Editing a nanobody against an Ammoniphilus phosphatase-domain protein

The target is a protein from Ammoniphilus that contains a tyrosine-specific protein phosphatase domain. The site spans a strand, a helical surface and neighboring loops.

Target sequence: MDRVKYNTLIPARIYIGSENDAQDMVDIAQCDVIIDLREEATRPSFSSENSRWIHIPLKDHITGQEALVREAIRTVTELYHQDKKIGIHCASGVCRTATIAIGVLIELKICKKMKEALEFVEMSRKQTALHPSLKKTLQNLYK

Starting nanobody: EVQLVESGGGVVQPGGSLRLSCVASRITISNSLMAWYRQTPGNQRDWLATIATDGGTAYADSVKGRFTVSRDNAKNTVYLQMNSLRPEDTALYYCRDLLNNYWGQGTLVTVSS

The two are predicted to dock like this:
């Protein structure tokens, strides 16, 4: 079986990846919901009758997005508590995806602080590259 | 049961304006992430605009600067103000409650001379 390119954030529950991973998160990880963080997209990067596309458009490398970042984190944590299997992606899966993953780890109390959560995400997905603008956004939300 | 009902569609000339409404019943949308989409025949629905629970908004490039999404929680309603309408804006327009996964039935907008 070919090796998947998405990564596991929380085993059997939350997966993270790029837009090119969305179909595999549906087909292989069997995600019930795909959280798509691409402001540049108007349609999903996957095809499925059973998986829900939730589009929460974030701009990459821009400050001032606290409302939508907060909403994305809340949406993922609410779906997690509803026992849904969740895939999260942006274009490359390294900045916007990491931003939301960090917030989710803090909200689920898996990590206490941003530094710990970033290291957790980096261990899950090595190419993680959190840009200062989205780091600032997280700092405004969590301290 | 739960319904989202769009209204305000119609026929308008290029350059004109329309205001679409999406009224929810049997669900309170003040705590919901709400979005507008449109669809032409034979195509997927395209995302247009999103409004977060605390009022943050985002827009697709094709409508940015021309369309404005807003909500009135007291009326349990989301709006789409559409200005400077173009023939390519002709479509069936839908609202959606993203978290609870409810769709409206759509309202038709036709932009033609």
């Amino acid at each position: 079986m070919d090796r998947v390119k998405y990564n596991t954030l929380i085993p059997a529950r939350i997966y993270i990846g790029s837009e090119n991973d969305a179909q595999d998160m549906v087909d292989i990880a069997q995600c019930d919901v795909i959280i798509d963080l691409r402001e540049e997209a108007t349609r999903p990067s996957f095809s499925s009758e059973n998986s829900r596309w939730i589009h929460i458009p974030l701009k990459d490398h821009i400050t001032g997005q606290e409302a939508l970042v907060r909403e994305a984190i809340r949406t993922v944590t609410e779906l997690y508590h509803q026992d849904k299997k969740i895939g999260i992606h942006c274009a490359s899966g390294v900045c916007r995806t990491a931003t939301i993953a960090i917030g989710v780890l803090i909200e689920l109390k898996i990590c206490k602080k941003m530094k710990e959560a970033l290291e957790f995400v980096e261990m899950s997905r090595k190419q993680t590259a959190l840009h200062p603008s989205l780091k600032k956004t997280l700092q405004n939300l969590y301290k | 049961e739960v319904q989202l009902v769009e209204s305000g569609g119609g026929v308008v000339q290029p350059g004109g304006s329309l205001r679409l409404s999406c009224v929810a019943s049997r669900i309170t949308i003040s705590n919901s992430l709400m979005a507008w989409y449109r669809q032409t025949p034979g195509n997927q629905r395209d995302w247009l605009a999103t409004i977060a629970t605390d009022g943050g908004t985002a827009y697709a490039d094709s409508v940015k600067g021309r369309f404005t999404v807003s909500r009135d929680n007291a009326k349990n309603t989301v709006y789409l103000q559409m200005n400077s309408l173009r023939p390519e804006d002709t479509a069936l327009y839908y609202c959606r409650d993203l978290l609870n996964n409810y769709w409206g039935q759509g309202t038709l907008v036709t932009v033609s001379s």

Numbering is sequential along each chain and follows no antibody scheme. On the target, the strand runs from Arg52 to Ile56, the helical surface from Ala67 to Leu79, and the loops include Glu39, Thr42, Arg43 and Pro57. The nanobody meets them with its framework and its three binding loops, CDR1, CDR2 and CDR3.

All structures here are computed, and the effects on binding are estimates that no experiment has tested. Each mutant is built from and compared with the current lead, initially the starting nanobody.

1. What happens when CDR2 takes the edit Asp54 to Ser? Predicted affinity decreases sharply. Asp54 rests against the target's Ala67 and forms a salt bridge with its Arg70. Neutral serine cannot supply that charge pairing, a plausible cause, although the mutant's placement is too uncertain to show new contacts.

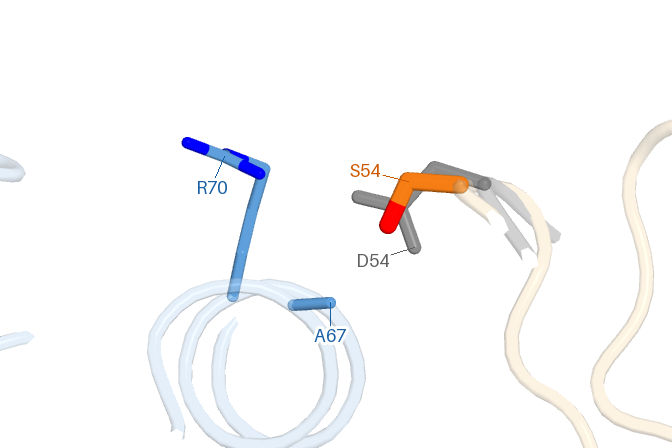
Asp54 to Ser, with the old side chain in gray, the new one in orange, and target residues Ala67 and Arg70 in blue. These views use one predicted model apiece and draw its polar contacts as dashes; the text follows the consensus of the predictions, so the two can differ.

2. How does Asp54 to Gly fare alongside Leu99 to Asn in CDR3? The mutant greatly underperforms in silico, with no reliable binding arrangement. In the current lead, Leu99 touches the target's Leu79, and its backbone hydrogen-bonds to the target's Arg52. Asparagine is a poorer partner for leucine and glycine cannot form the salt bridge, so either edit could be responsible.

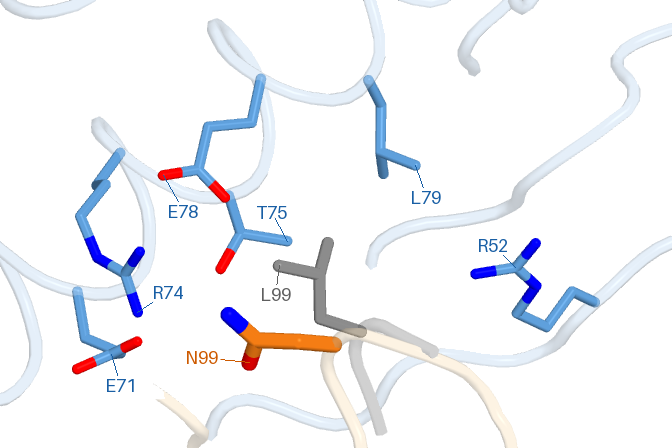
Leu99 to Asn, overlaid on the earlier design's pose, near target residues including Arg52 and Leu79.

3. What does Leu33 to Gln do in CDR1? The predicted effect is strongly negative. Leu33 lies against the target's Ile56 and Glu71, bridging strand and helix. A polar amide probably suits the nonpolar Ile56 poorly, but the mutant cannot be positioned well enough to check.

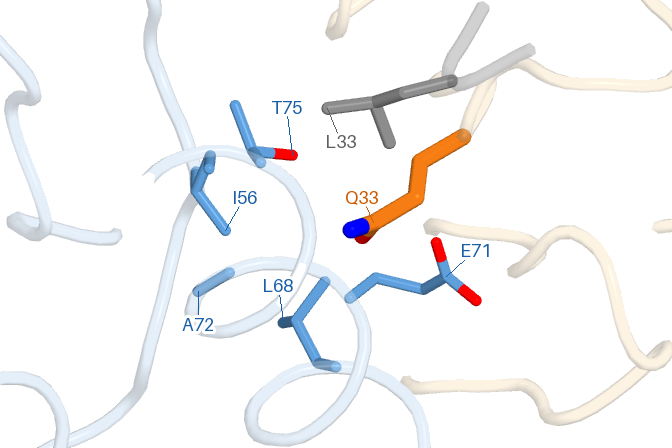
Leu33 to Gln among target residues Ile56, Leu68, Glu71, Ala72 and Thr75.

4. And if the edit is Leu33 to Tyr? Predicted affinity again decreases steeply, and no dependable complex emerges. Tyrosine offers the target's Ile56 plenty of nonpolar surface, but its ring is larger and more rigid than leucine's side chain. Size and shape may therefore matter here along with polarity.

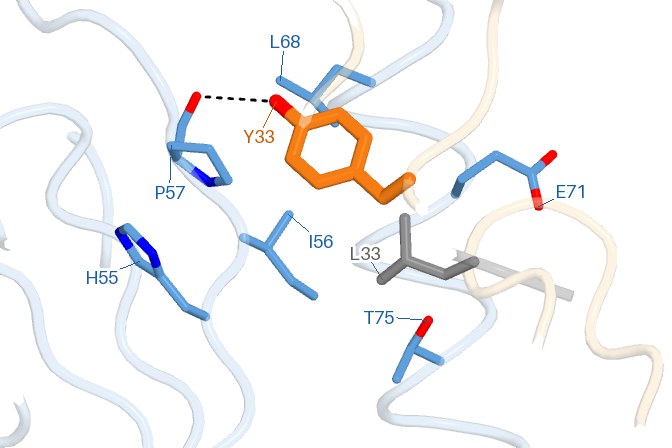
Leu33 to Tyr with target residues including Ile56, Pro57, Leu68 and Glu71.

5. What comes of pairing Gly56 to Lys in CDR2 with Leu98 to Phe in CDR3? The pair underperforms by a wide margin in silico. The nanobody's Gly56 only grazes the target's Ala67, while Leu98 sits against the target's Ile54. Both edits add bulk, and lysine also adds charge and restricts the backbone. With the mutant's orientation unresolved, neither can be singled out.

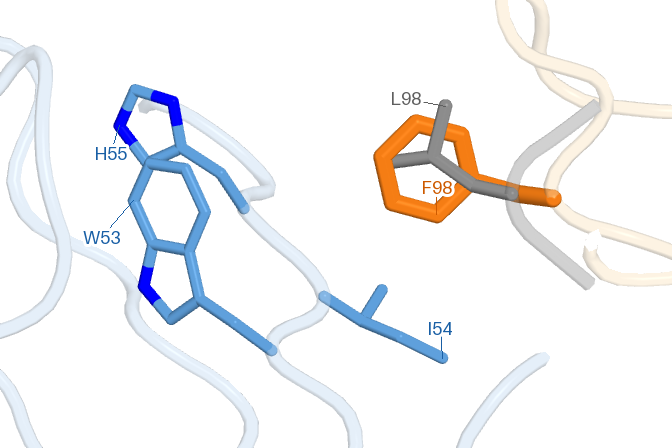
Leu98 to Phe, superimposed on the earlier design's pose, beside target residues Trp53, Ile54 and His55.

6. How about Leu33 to Phe together with Arg96 to Tyr in CDR3? The predicted effect is negative and large, leaving no trustworthy picture of the interface. Arg96 hydrogen-bonds to the backbone of the target's Trp53, a bond tyrosine may not keep. Since a ring at position 33 has already fared poorly alone, phenylalanine is a reasonable suspect, but the two effects are not separated.

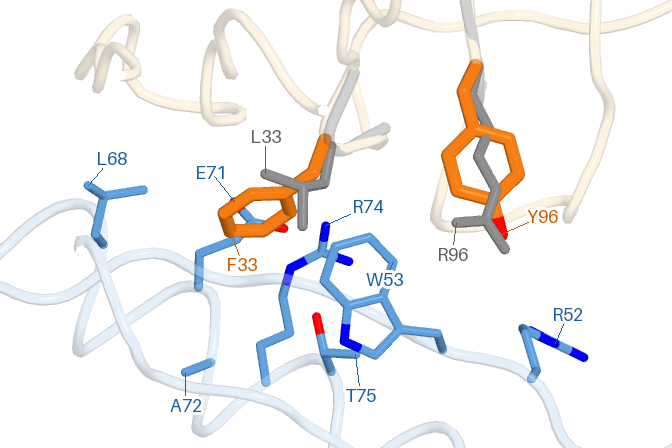
Leu33 to Phe and Arg96 to Tyr, laid onto the earlier design's pose, with target residues including Arg52, Trp53 and Glu71.

7. What follows from Asn101 to Asp in CDR3? Predicted affinity increases, and this mutant becomes the current lead. Both side chains lie against the target's Arg52, so the contacts alone do not explain the gain. A likely reason is that aspartate keeps nearly the same shape while placing a negative charge beside the positive arginine.

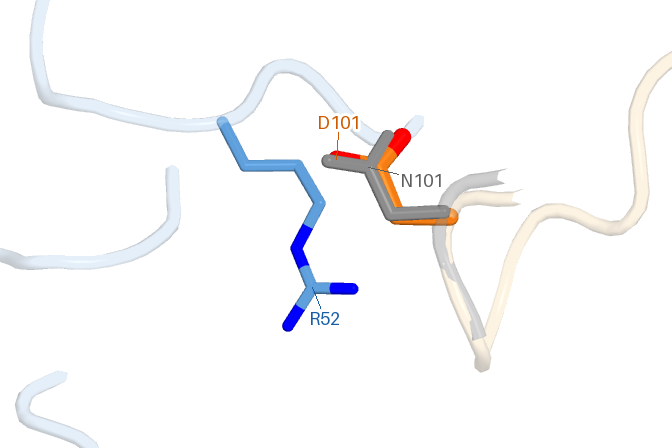
Asn101 to Asp next to target residue Arg52.

8. Where do Thr53 to Ile in CDR2 and Asp101 to Leu take the design? It underperforms heavily in silico and cannot be placed with confidence. In the current lead, Thr53 hydrogen-bonds to the target's Glu71 and Arg74, and its backbone also bonds to Glu71. Isoleucine lacks threonine's hydroxyl, and leucine removes the charge near the target's Arg52. Both losses may contribute.

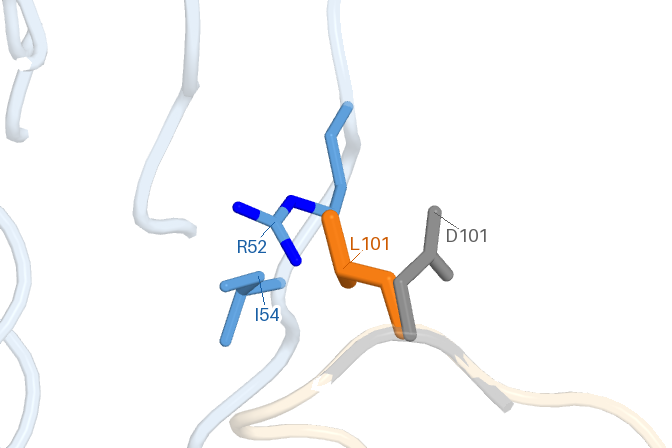
Asp101 to Leu, overlaid on the earlier design's pose, with target residues Arg52 and Ile54.

9. What is the effect of Arg96 to Trp? The predicted effect is positive, so Trp96 joins Asp101 in the current lead. Position 96 trades its hydrogen bond to the backbone of the target's Trp53 for packing against the target's Ile54. Elsewhere, the nanobody's Tyr37, Trp47 and Leu98 gain contacts with the target's Trp53, Glu39 and Ile56, respectively, while Leu99 loses its backbone bond to the target's Arg52. The added packing seems to outweigh the lost bonds.

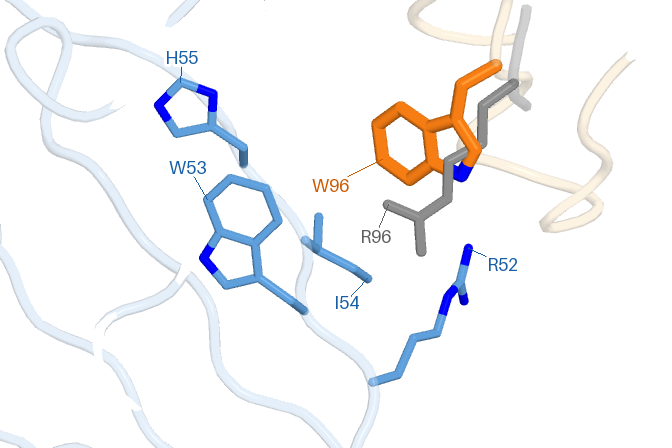
Arg96 to Trp alongside target residues Arg52, Trp53, Ile54 and His55.

10. What if CDR3 receives both Leu98 to Glu and Asp101 to Trp? There is a large decrease in predicted affinity, and the new contacts cannot be read reliably. In the current lead, Leu98 touches the target's Ile54 and Ile56 and bonds through its backbone to the target's Arg52, with which Asp101 now forms a salt bridge. Putting a charge near the isoleucines could be costly, as could replacing that bridge with a bulky ring.

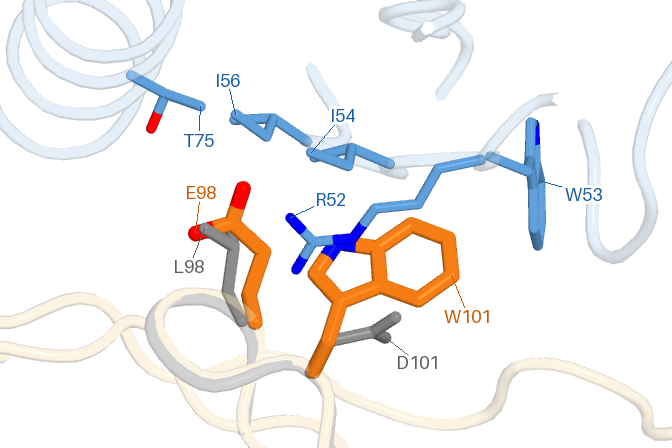
Leu98 to Glu and Asp101 to Trp, superimposed on the earlier design's pose, with target residues including Arg52, Ile54 and Ile56.

11. How does Leu98 to Glu behave when its partner is Trp96 to Lys? This mutant outperforms the current lead in silico and replaces it. Both positions give up their contacts with the target's isoleucines and turn to the strand's backbone: Lys96 hydrogen-bonds to it at Trp53, and Glu98 at His55, a residue it also rests against. The backbone bond to the target's Arg52 passes from position 98 back to Leu99, and the nanobody's Asp46 and Ala52 gain packing on the target's Thr42 and Glu71, respectively. Long polar side chains appear to suit this strand, though neither edit can take the credit alone. Glu98 is evidently acceptable with Lys96 and Asp101 present.

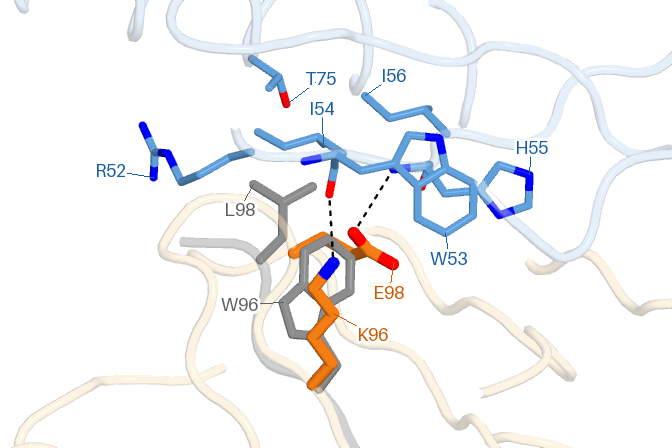
Leu98 to Glu and Trp96 to Lys with target residues Arg52 through Ile56 and Thr75.

12. What does Ala58 to Gly in CDR2 bring? Predicted affinity is essentially unchanged, and the current lead keeps alanine. Ala58 rests on the target's Pro57, whereas glycine only brushes that residue and Glu39. The nanobody's Asp46 also loses its packing on the target's Thr42. These small contacts seem to contribute little.

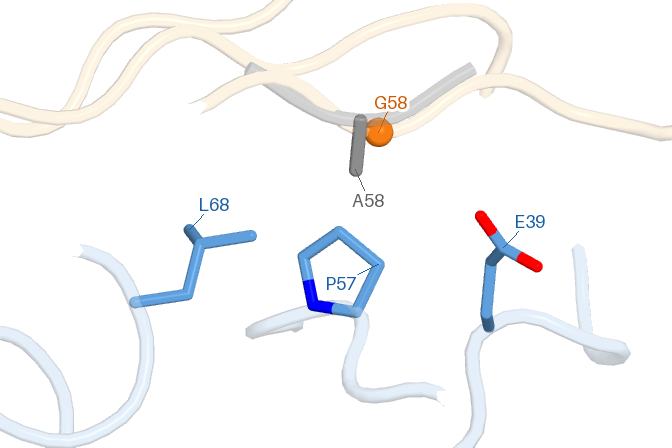
Ala58 to Gly near target residues Glu39, Pro57 and Leu68.

13. How does the design respond to Leu33 to Trp? It underperforms severely in silico. Tryptophan still touches the target's Ile56 but loses leucine's contact with Glu71. The nanobody's Ala52 also parts from Glu71, and Glu98 loses its bond to the backbone of the target's His55. The large ring probably pushes neighboring loops out of position, consistent with the earlier rings tried here.

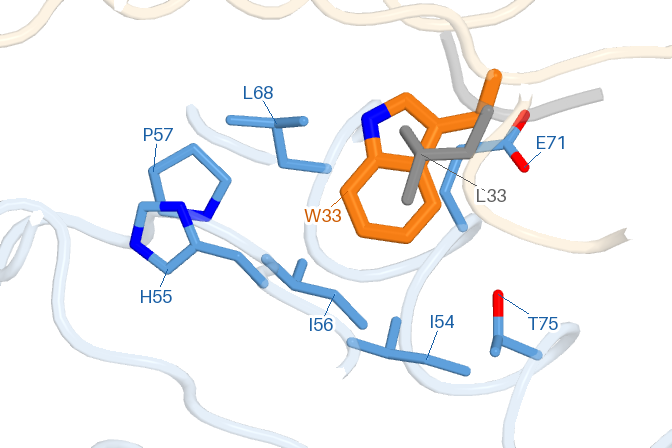
Leu33 to Trp among target residues including His55, Ile56, Leu68 and Glu71.

14. What happens with Asp101 to Asn, the starting residue? The predicted effect is negative, so aspartate stays. Either residue lies against the target's Arg52, which again suggests that charge makes the difference. The preference for aspartate holds even after positions 96 and 98 have changed.

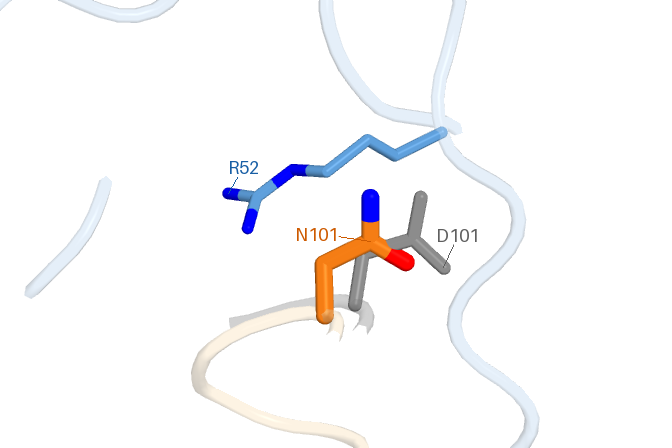
Asp101 to Asn beside target residue Arg52.

15. What about Thr53 to Asp? Predicted affinity decreases greatly, and the mutant has no well-defined position on the target. Thr53 nestles against the target's Glu71 and hydrogen-bonds to it through both side chain and backbone. Aspartate removes the hydroxyl donor, as isoleucine does, and probably adds repulsion between two negative charges.

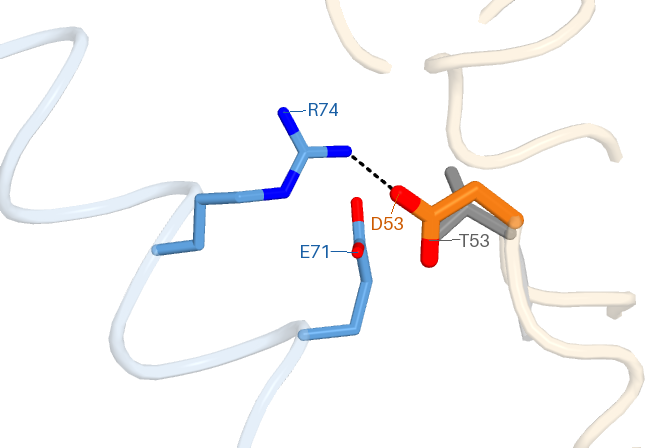
Thr53 to Asp with target residues Glu71 and Arg74.

16. What results from Tyr59 to Ser in CDR2? The predicted effect is about neutral, and the edit is not kept. Both residues make only glancing contact with the target's Glu39, so the ring appears to do little at the interface.

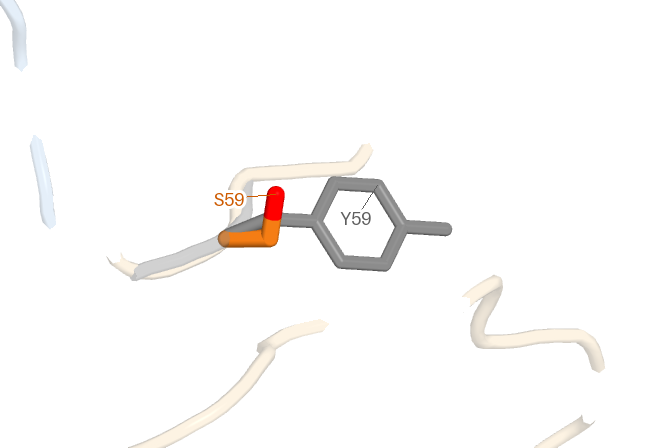
Tyr59 to Ser, with no target residue close enough to be drawn.

The best design overall is mutant 11, which far outperforms the starting nanobody in silico. It differs from the start by Arg96 to Lys, Leu98 to Glu and Asn101 to Asp.

Final sequence: EVQLVESGGGVVQPGGSLRLSCVASRITISNSLMAWYRQTPGNQRDWLATIATDGGTAYADSVKGRFTVSRDNAKNTVYLQMNSLRPEDTALYYCKDELNDYWGQGTLVTVSS

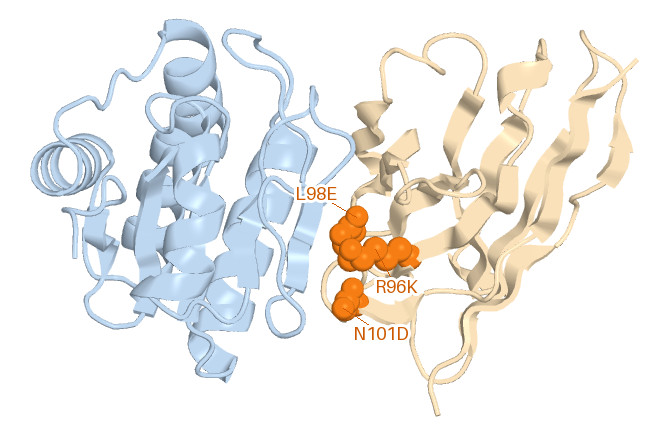
The whole final complex, with the target in pale blue, the nanobody in pale orange, and side chains that differ from the start as orange spheres.

So what does this target want from a binder? Toward its helical surface, the predictions favor keeping the nanobody's Leu33, Thr53 and Asp54. They supply, respectively, a medium-sized nonpolar side chain between the target's Ile56 and Glu71, a hydrogen-bond donor for Glu71, and a negative charge for Arg70.

Along the target's strand, the predictions favor Asp101 beside Arg52, and Lys96 and Glu98 as a pair reaching the backbone at Trp53 and His55. Packing by Trp96 and Leu98 is a less favored alternative. Leu99 links the target's Arg52 and Leu79, while framework residues Gln44, Asp46 and Trp47 meet the target's loop around Thr42 and Arg43, though no mutant isolates their contributions.

The predictions argue against glutamine or an aromatic ring at nanobody position 33, an acid at 53, and removal of the negative charge at 54 or 101. Positions 58 and 59 accept the smaller residues tried, with little change in predicted affinity.